# Redesigning a minibinder for a lungfish protein

Our target was regenerating islet-derived protein 4-like isoform X1 from Protopterus annectens, or possibly one domain of it: MLHFYTAGLIFLGSVLKEIPSLSAASVPKELMTENAQNPSLFYFPCPSGWFHFGADCYGYNIEELTWSEAEVECQLMDYGAHLVSILSAREADFIGAMLRAKEKRSISVWIGLHDPIENHHWKWSDSGIPNYQAWASVADIPDQCEKKLCAALLPKAGRRFTLWEPFPCDDRKPFVCKFES

We began with this 66-residue minibinder: QQAINYRTLTKREFAAYLYGYALENGADDDSDYDFEALFDDDDDLDELVTAEEFERAMEYLRRLLQ

The site on the target included a strand from Leu41 to Phe44, another from Phe51 to Phe53, and a helix bearing Phe94, Ala97 and Lys102. Everything said here about structures and binding came from computation, with nothing measured. Below, residues are the binder's unless assigned to the target.

## E24I+L61M

The starting design had no reliable placement on the target, so its contacts were unknown. The first variant, replacing Glu24 in helix 1 and Leu61 in helix 3, showed reduced predicted binding. It too lacked a placement that could explain the result.

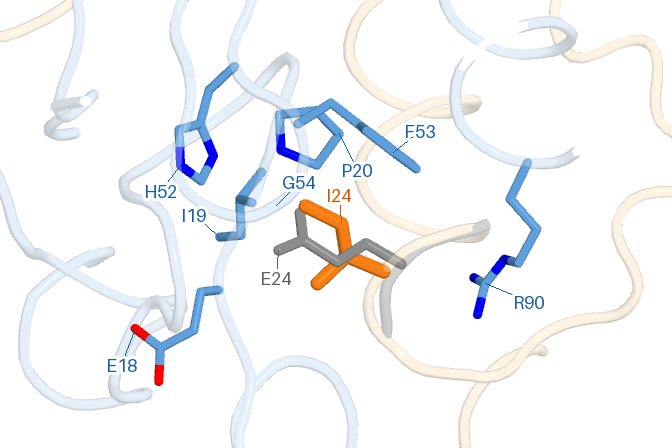
E24I near target Phe53 and Gly54, with the earlier binder overlaid on the new pose (old side chain gray, new orange, target blue). Only one of the repeated predictions is pictured each time, with dashes for its possible hydrogen bonds; the description keeps to bonds found in a majority of the models.

## Y6R+L23V

Making loop residue Tyr6 positive and shortening Leu23 in helix 1 weakened modelled binding. The pose remained uncertain.

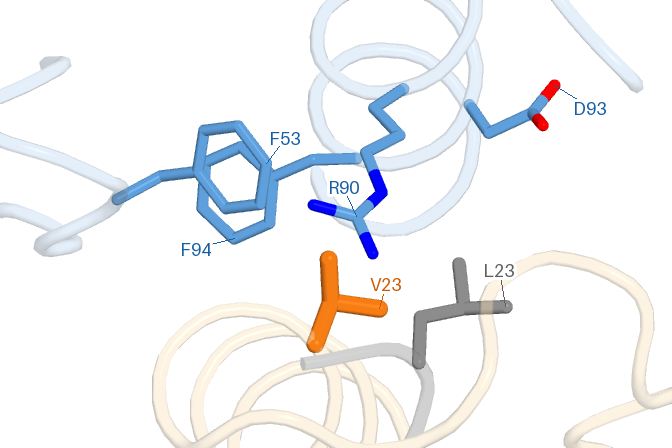
L23V near target Phe53 and Arg90.

## A3I+L23F+F54L

This variant enlarged Ala3 in the binder's strand, made Leu23 aromatic and shrank Phe54 in helix 3. It was expected to leave the complex about as strong, and was not kept. A pose did emerge, with Ile3 against target Leu41 and Tyr43, and Phe23 against target Phe53 and Arg90.

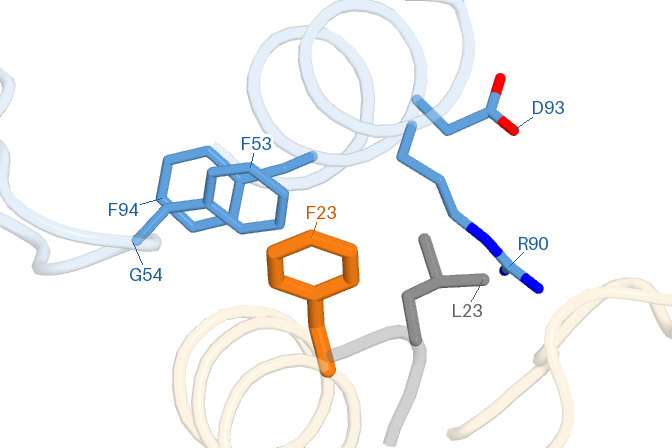
L23F near target Phe53, Arg90 and Phe94.

## A3L+L23P

Next came leucine for Ala3 and proline for Leu23. Computation placed the pair about level with the best design so far. Proline often disrupts helices, but no trustworthy contacts were available to interpret.

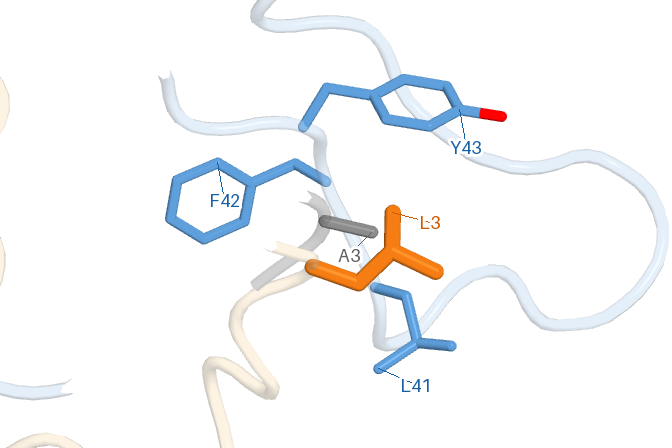
A3L near target Leu41, Phe42 and Tyr43.

## A16E

Replacing little Ala16 in helix 1 with charged glutamate weakened predicted binding. Without a settled pose, the cause stayed open.

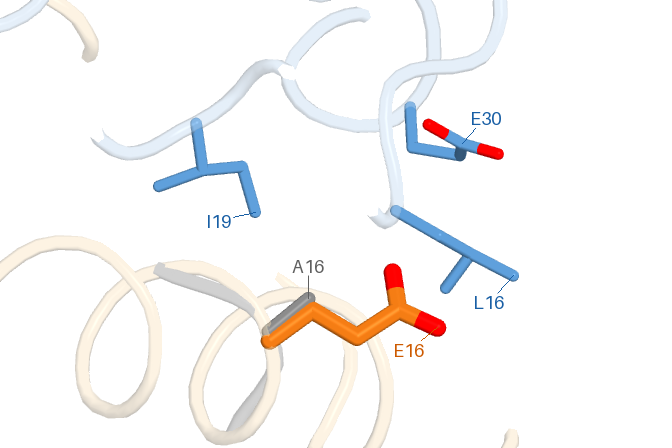
A16E near target Leu16, Ile19 and Glu30, earlier binder overlaid.

## Q2H

The variant with histidine for Gln2, in the strand, showed essentially unchanged computed binding. Its placement was unresolved, and the starting design stood.

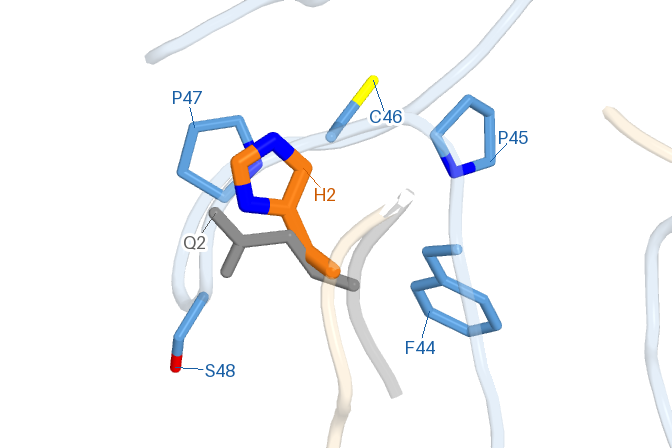
Q2H near target Phe44, Cys46 and Pro47.

## E24S

Exchanging Glu24 for small, neutral serine strengthened predicted binding, and this became the best design so far. The binder now had a definite pose, with Ser24 hydrogen-bonded to the backbone of target Gly54. A short hydroxyl probably suited this spot better than long glutamate or nonpolar isoleucine.

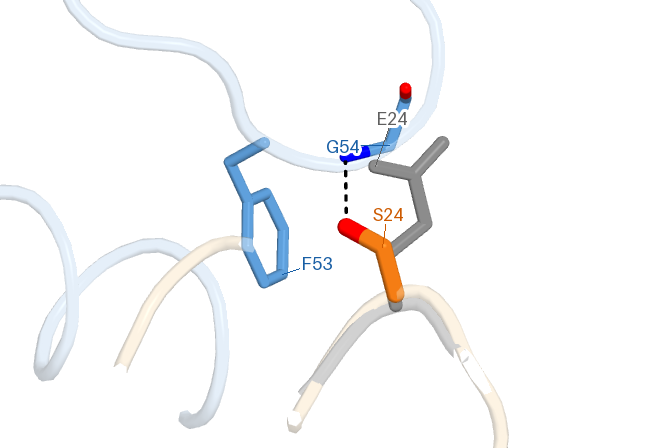
E24S near target Phe53 and Gly54, earlier binder overlaid.

## N5T+R12E+E55R

Asn5 had touched target Leu41, and Glu55 target Pro20. Arg12 had rested on target Arg100 and Ala101, near the like charges of target Arg100 and Arg159. Together, the replacements were expected to weaken the complex greatly. The pose became unreliable, and no single replacement could be blamed.

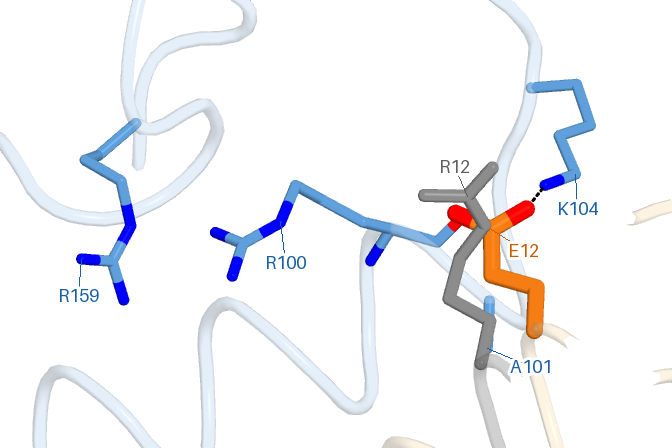
R12E near target Arg100, Lys104 and Arg159.

## A3N+Y17I+Y21F+L38M

Ala3 had met target Leu41 and Tyr43; Tyr17, target Phe44, Trp50 and Phe51; and Tyr21, target Glu30 and Leu31. Leu38 had no lasting contact. Modelling placed this variant below the best design so far, with no dependable pose to show why.

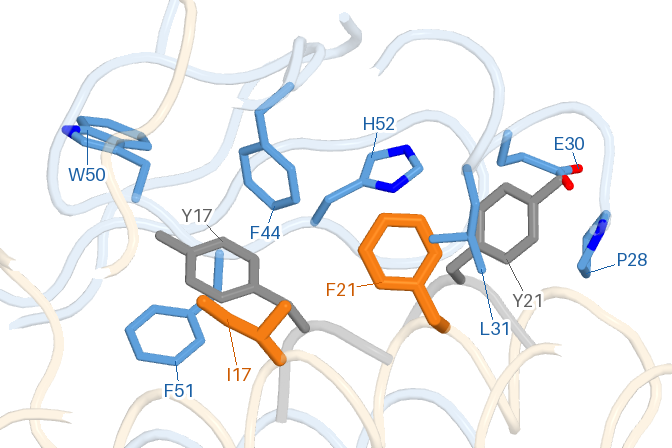
Y21F and Y17I near target Leu31, Phe44 and Phe51.

## D41E

Lengthening Asp41, a loop residue without a steady partner, had little effect on predicted binding. The pose shifted, but Glu41 kept the charge and likewise found no partner.

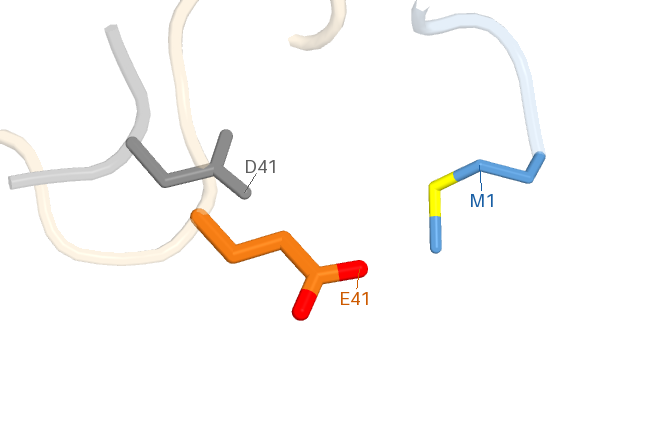
D41E with target Met1.

## Q1E+Q2H+Y17I+A51R

Gln1 had grazed target Phe44 and Pro45. Gln2 had paired backbones with target Phe44 and touched target Pro47. Gln2 and Tyr17 had also hydrogen-bonded to the target backbone at Ser48 and Trp50, respectively, while Ala51 had no stable contact. The variant showed improved predicted binding and was carried forward.

In a shifted pose, Glu1 met target Tyr43, and Arg51 target Pro39. His2 kept the backbone pairing and lay against target Cys46 and Pro47. Ile17 nestled among target Met32, Phe44 and Phe51. Nonpolar packing may have outweighed the lost hydrogen bonds, though the credit could not be divided: Q2H alone had earlier been neutral.

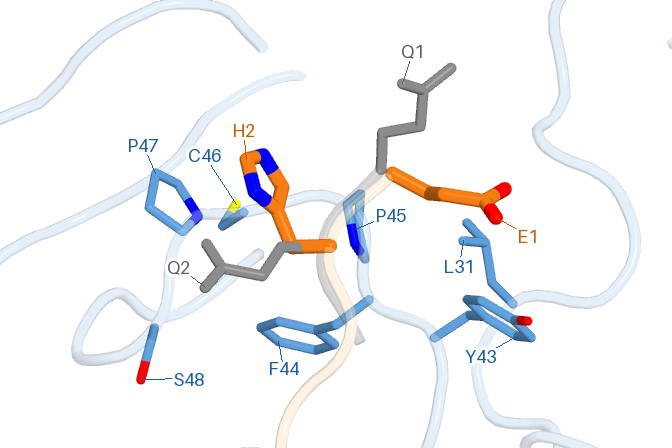
Q2H and Q1E near target Tyr43, Phe44 and Pro47.

## H2M+F14L+Y21H

His2 had sat against target Cys46 and Pro47, Phe14 had brushed target Met32, and Tyr21 had covered target Leu31 and Met32. Replacing all three sharply weakened modelled binding and left the pose in doubt. Losing or shrinking three rings at once may have cost too much packing.

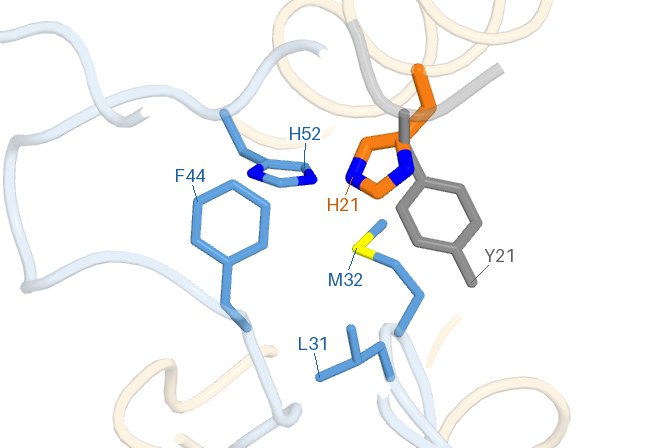
Y21H near target Leu31 and Met32, overlaid on the earlier pose.

## A3E

Ala3 had leaned on target Leu41. Glutamate here was expected to weaken the complex. The binder shifted, Glu3 found no consistent partner, and Leu61 left target Met32, so the cost may have come from repositioning in this particular sequence.

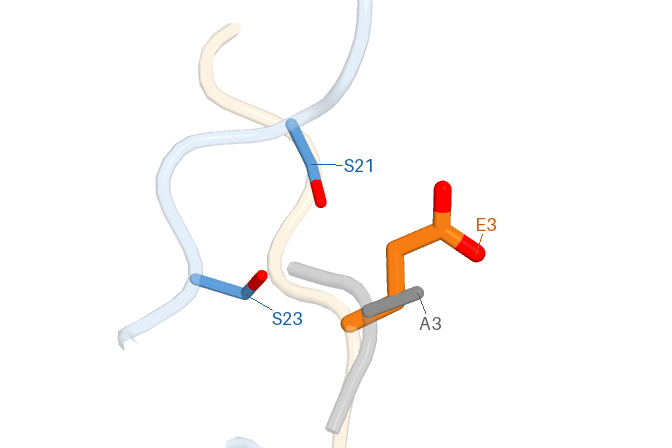
A3E with target Ser21 and Ser23, earlier binder overlaid.

## L9F+E13V+L18M+L23I

Leu9 had touched target Phe42, and Glu13 had formed a salt bridge with target Lys102. Leu18 had skimmed target Met32, while Leu23 lay on target Phe53 and Arg90. The prediction put this variant far below the best design so far, without a clear pose. Valine cannot form that salt bridge, a plausible cause that was never isolated.

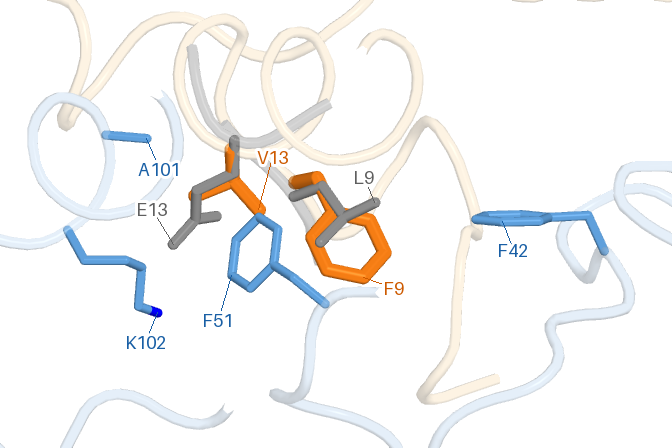
E13V and L9F near target Phe42 and Lys102, overlaid on the earlier pose.

## Y21Q

Trading Tyr21, which lay on target Leu31 and Met32, for glutamine scarcely affected predicted binding, so tyrosine stayed. In an adjusted pose, Gln21 touched target Met32 and Phe44 and hydrogen-bonded to the target's His52 and Met32 backbone. Those bonds perhaps compensated for the missing ring.

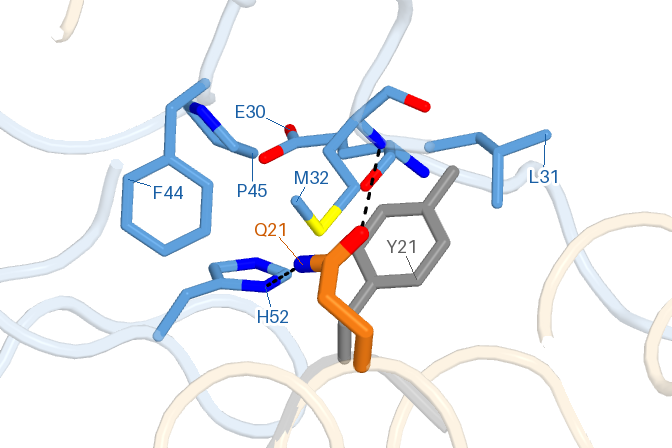
Y21Q near target Met32, Phe44 and His52, earlier binder overlaid.

## E1Q+A3E+D29I

Glu1 had contacted target Tyr43, Ala3 target Leu41, and the backbone of loop residue Asp29 had hydrogen-bonded to target Arg90. This variant showed greatly improved predicted binding and became the best design so far.

Gln1 stayed on target Tyr43, and Ile29 had no regular partner. Glu3 hydrogen-bonded to target Asn35 and lay across target Leu41 and Tyr43. Elsewhere, Phe14, Leu18 and Tyr21 gained interactions with target Met32.

Recall that A3E alone had fared worse. Removing the nearby negative charge at position 1 may have let Glu3 settle, although D29I could also have contributed.

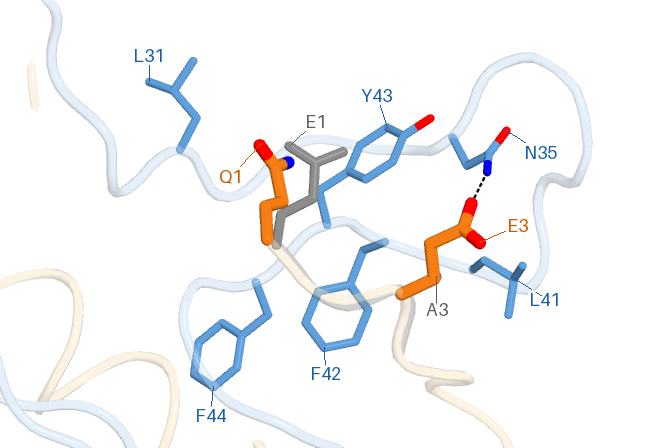
E1Q and A3E near target Asn35, Leu41 and Tyr43.

## R12D+A16V

Arg12 had touched target Ala101, close to the positive target residues Lys104 and Arg159. Ala16 had reached only target Phe51. The pair of replacements improved computed binding and was kept.

Asp12 formed a salt bridge with target Lys104, and Val16 fitted among target Phe51, Phe94, Ala97 and Met98, although the recent gains at target Met32 were lost. Turning repulsion into attraction and filling a hydrophobic hollow could each have helped. An acid at position 12 was no guarantee, as the variant containing R12E had shown.

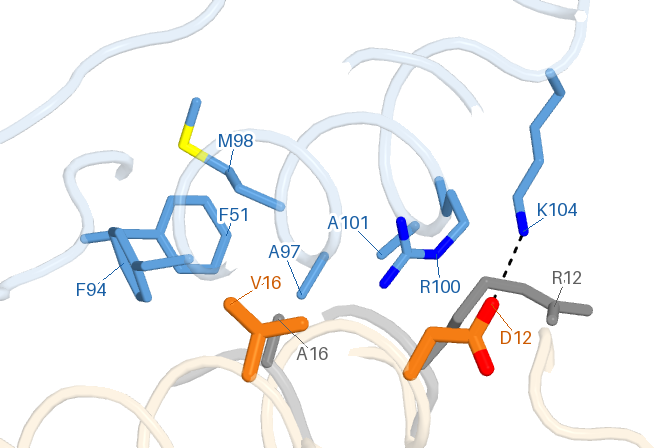
A16V and R12D near target Phe51, Phe94 and Lys104.

## N5V

Asn5 had rested against target Leu41. The valine variant showed much lower predicted binding. The binder took a different pose, in which Val5 had no persistent contact. Valine usually suits strands, and the contacts did not explain so large a loss.

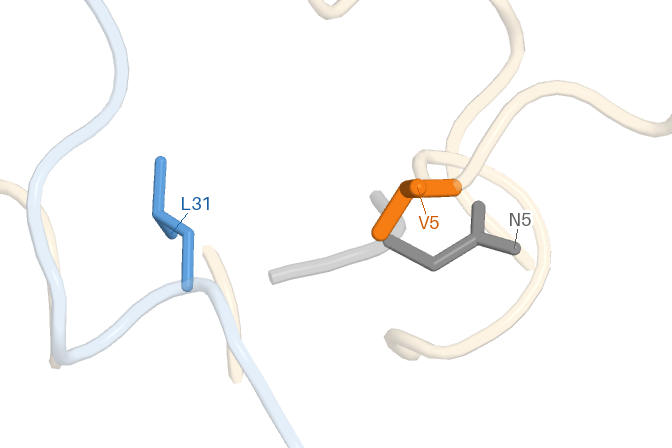
N5V with target Leu31, earlier binder overlaid.

## The resulting design

The best design overall was the R12D+A16V variant: QHEINYRTLTKDEFAVILYGYALSNGADIDSDYDFEALFDDDDDLDELVTREEFERAMEYLRRLLQ

It differed from the start by Q2H+A3E+R12D+A16V+Y17I+E24S+D29I+A51R, and was predicted to bind far better, through a confidently modelled interface.

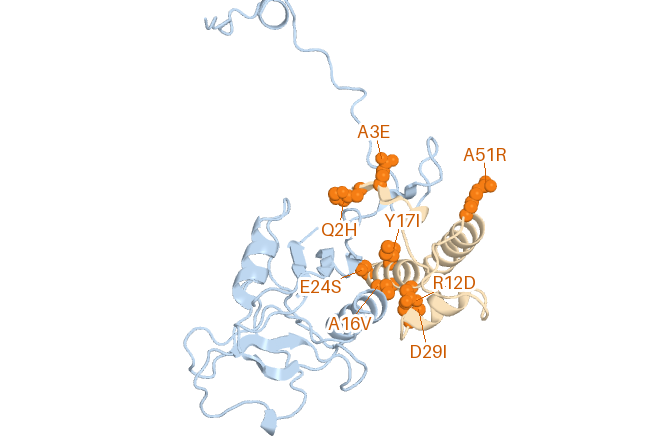
The final complex, with the target pale blue, the binder pale orange and side chains changed from the start as orange spheres.

## What this target wanted from a binder

The predictions favored a binder whose residues 2, 4 and 6 paired backbones with target Phe44, Phe42 and Ser40. Along that stretch they preferred asparagine to valine at position 5, and rewarded Glu3 only alongside Gln1 and Ile29.

On helix 1, they favored hydrophobic side chains at 16, 17 and 23 against the target's phenylalanines, acids at 12 and 13 facing target Lys104 and Lys102, and a small hydrogen-bonding residue at 24. Of these, only Ser24 was supported by a gain made in isolation. Position 21 accepted tyrosine or glutamine.

The predictions argued against glutamate at 16, isoleucine at 24, and combinations that removed the Glu13 salt bridge or several interface rings at once.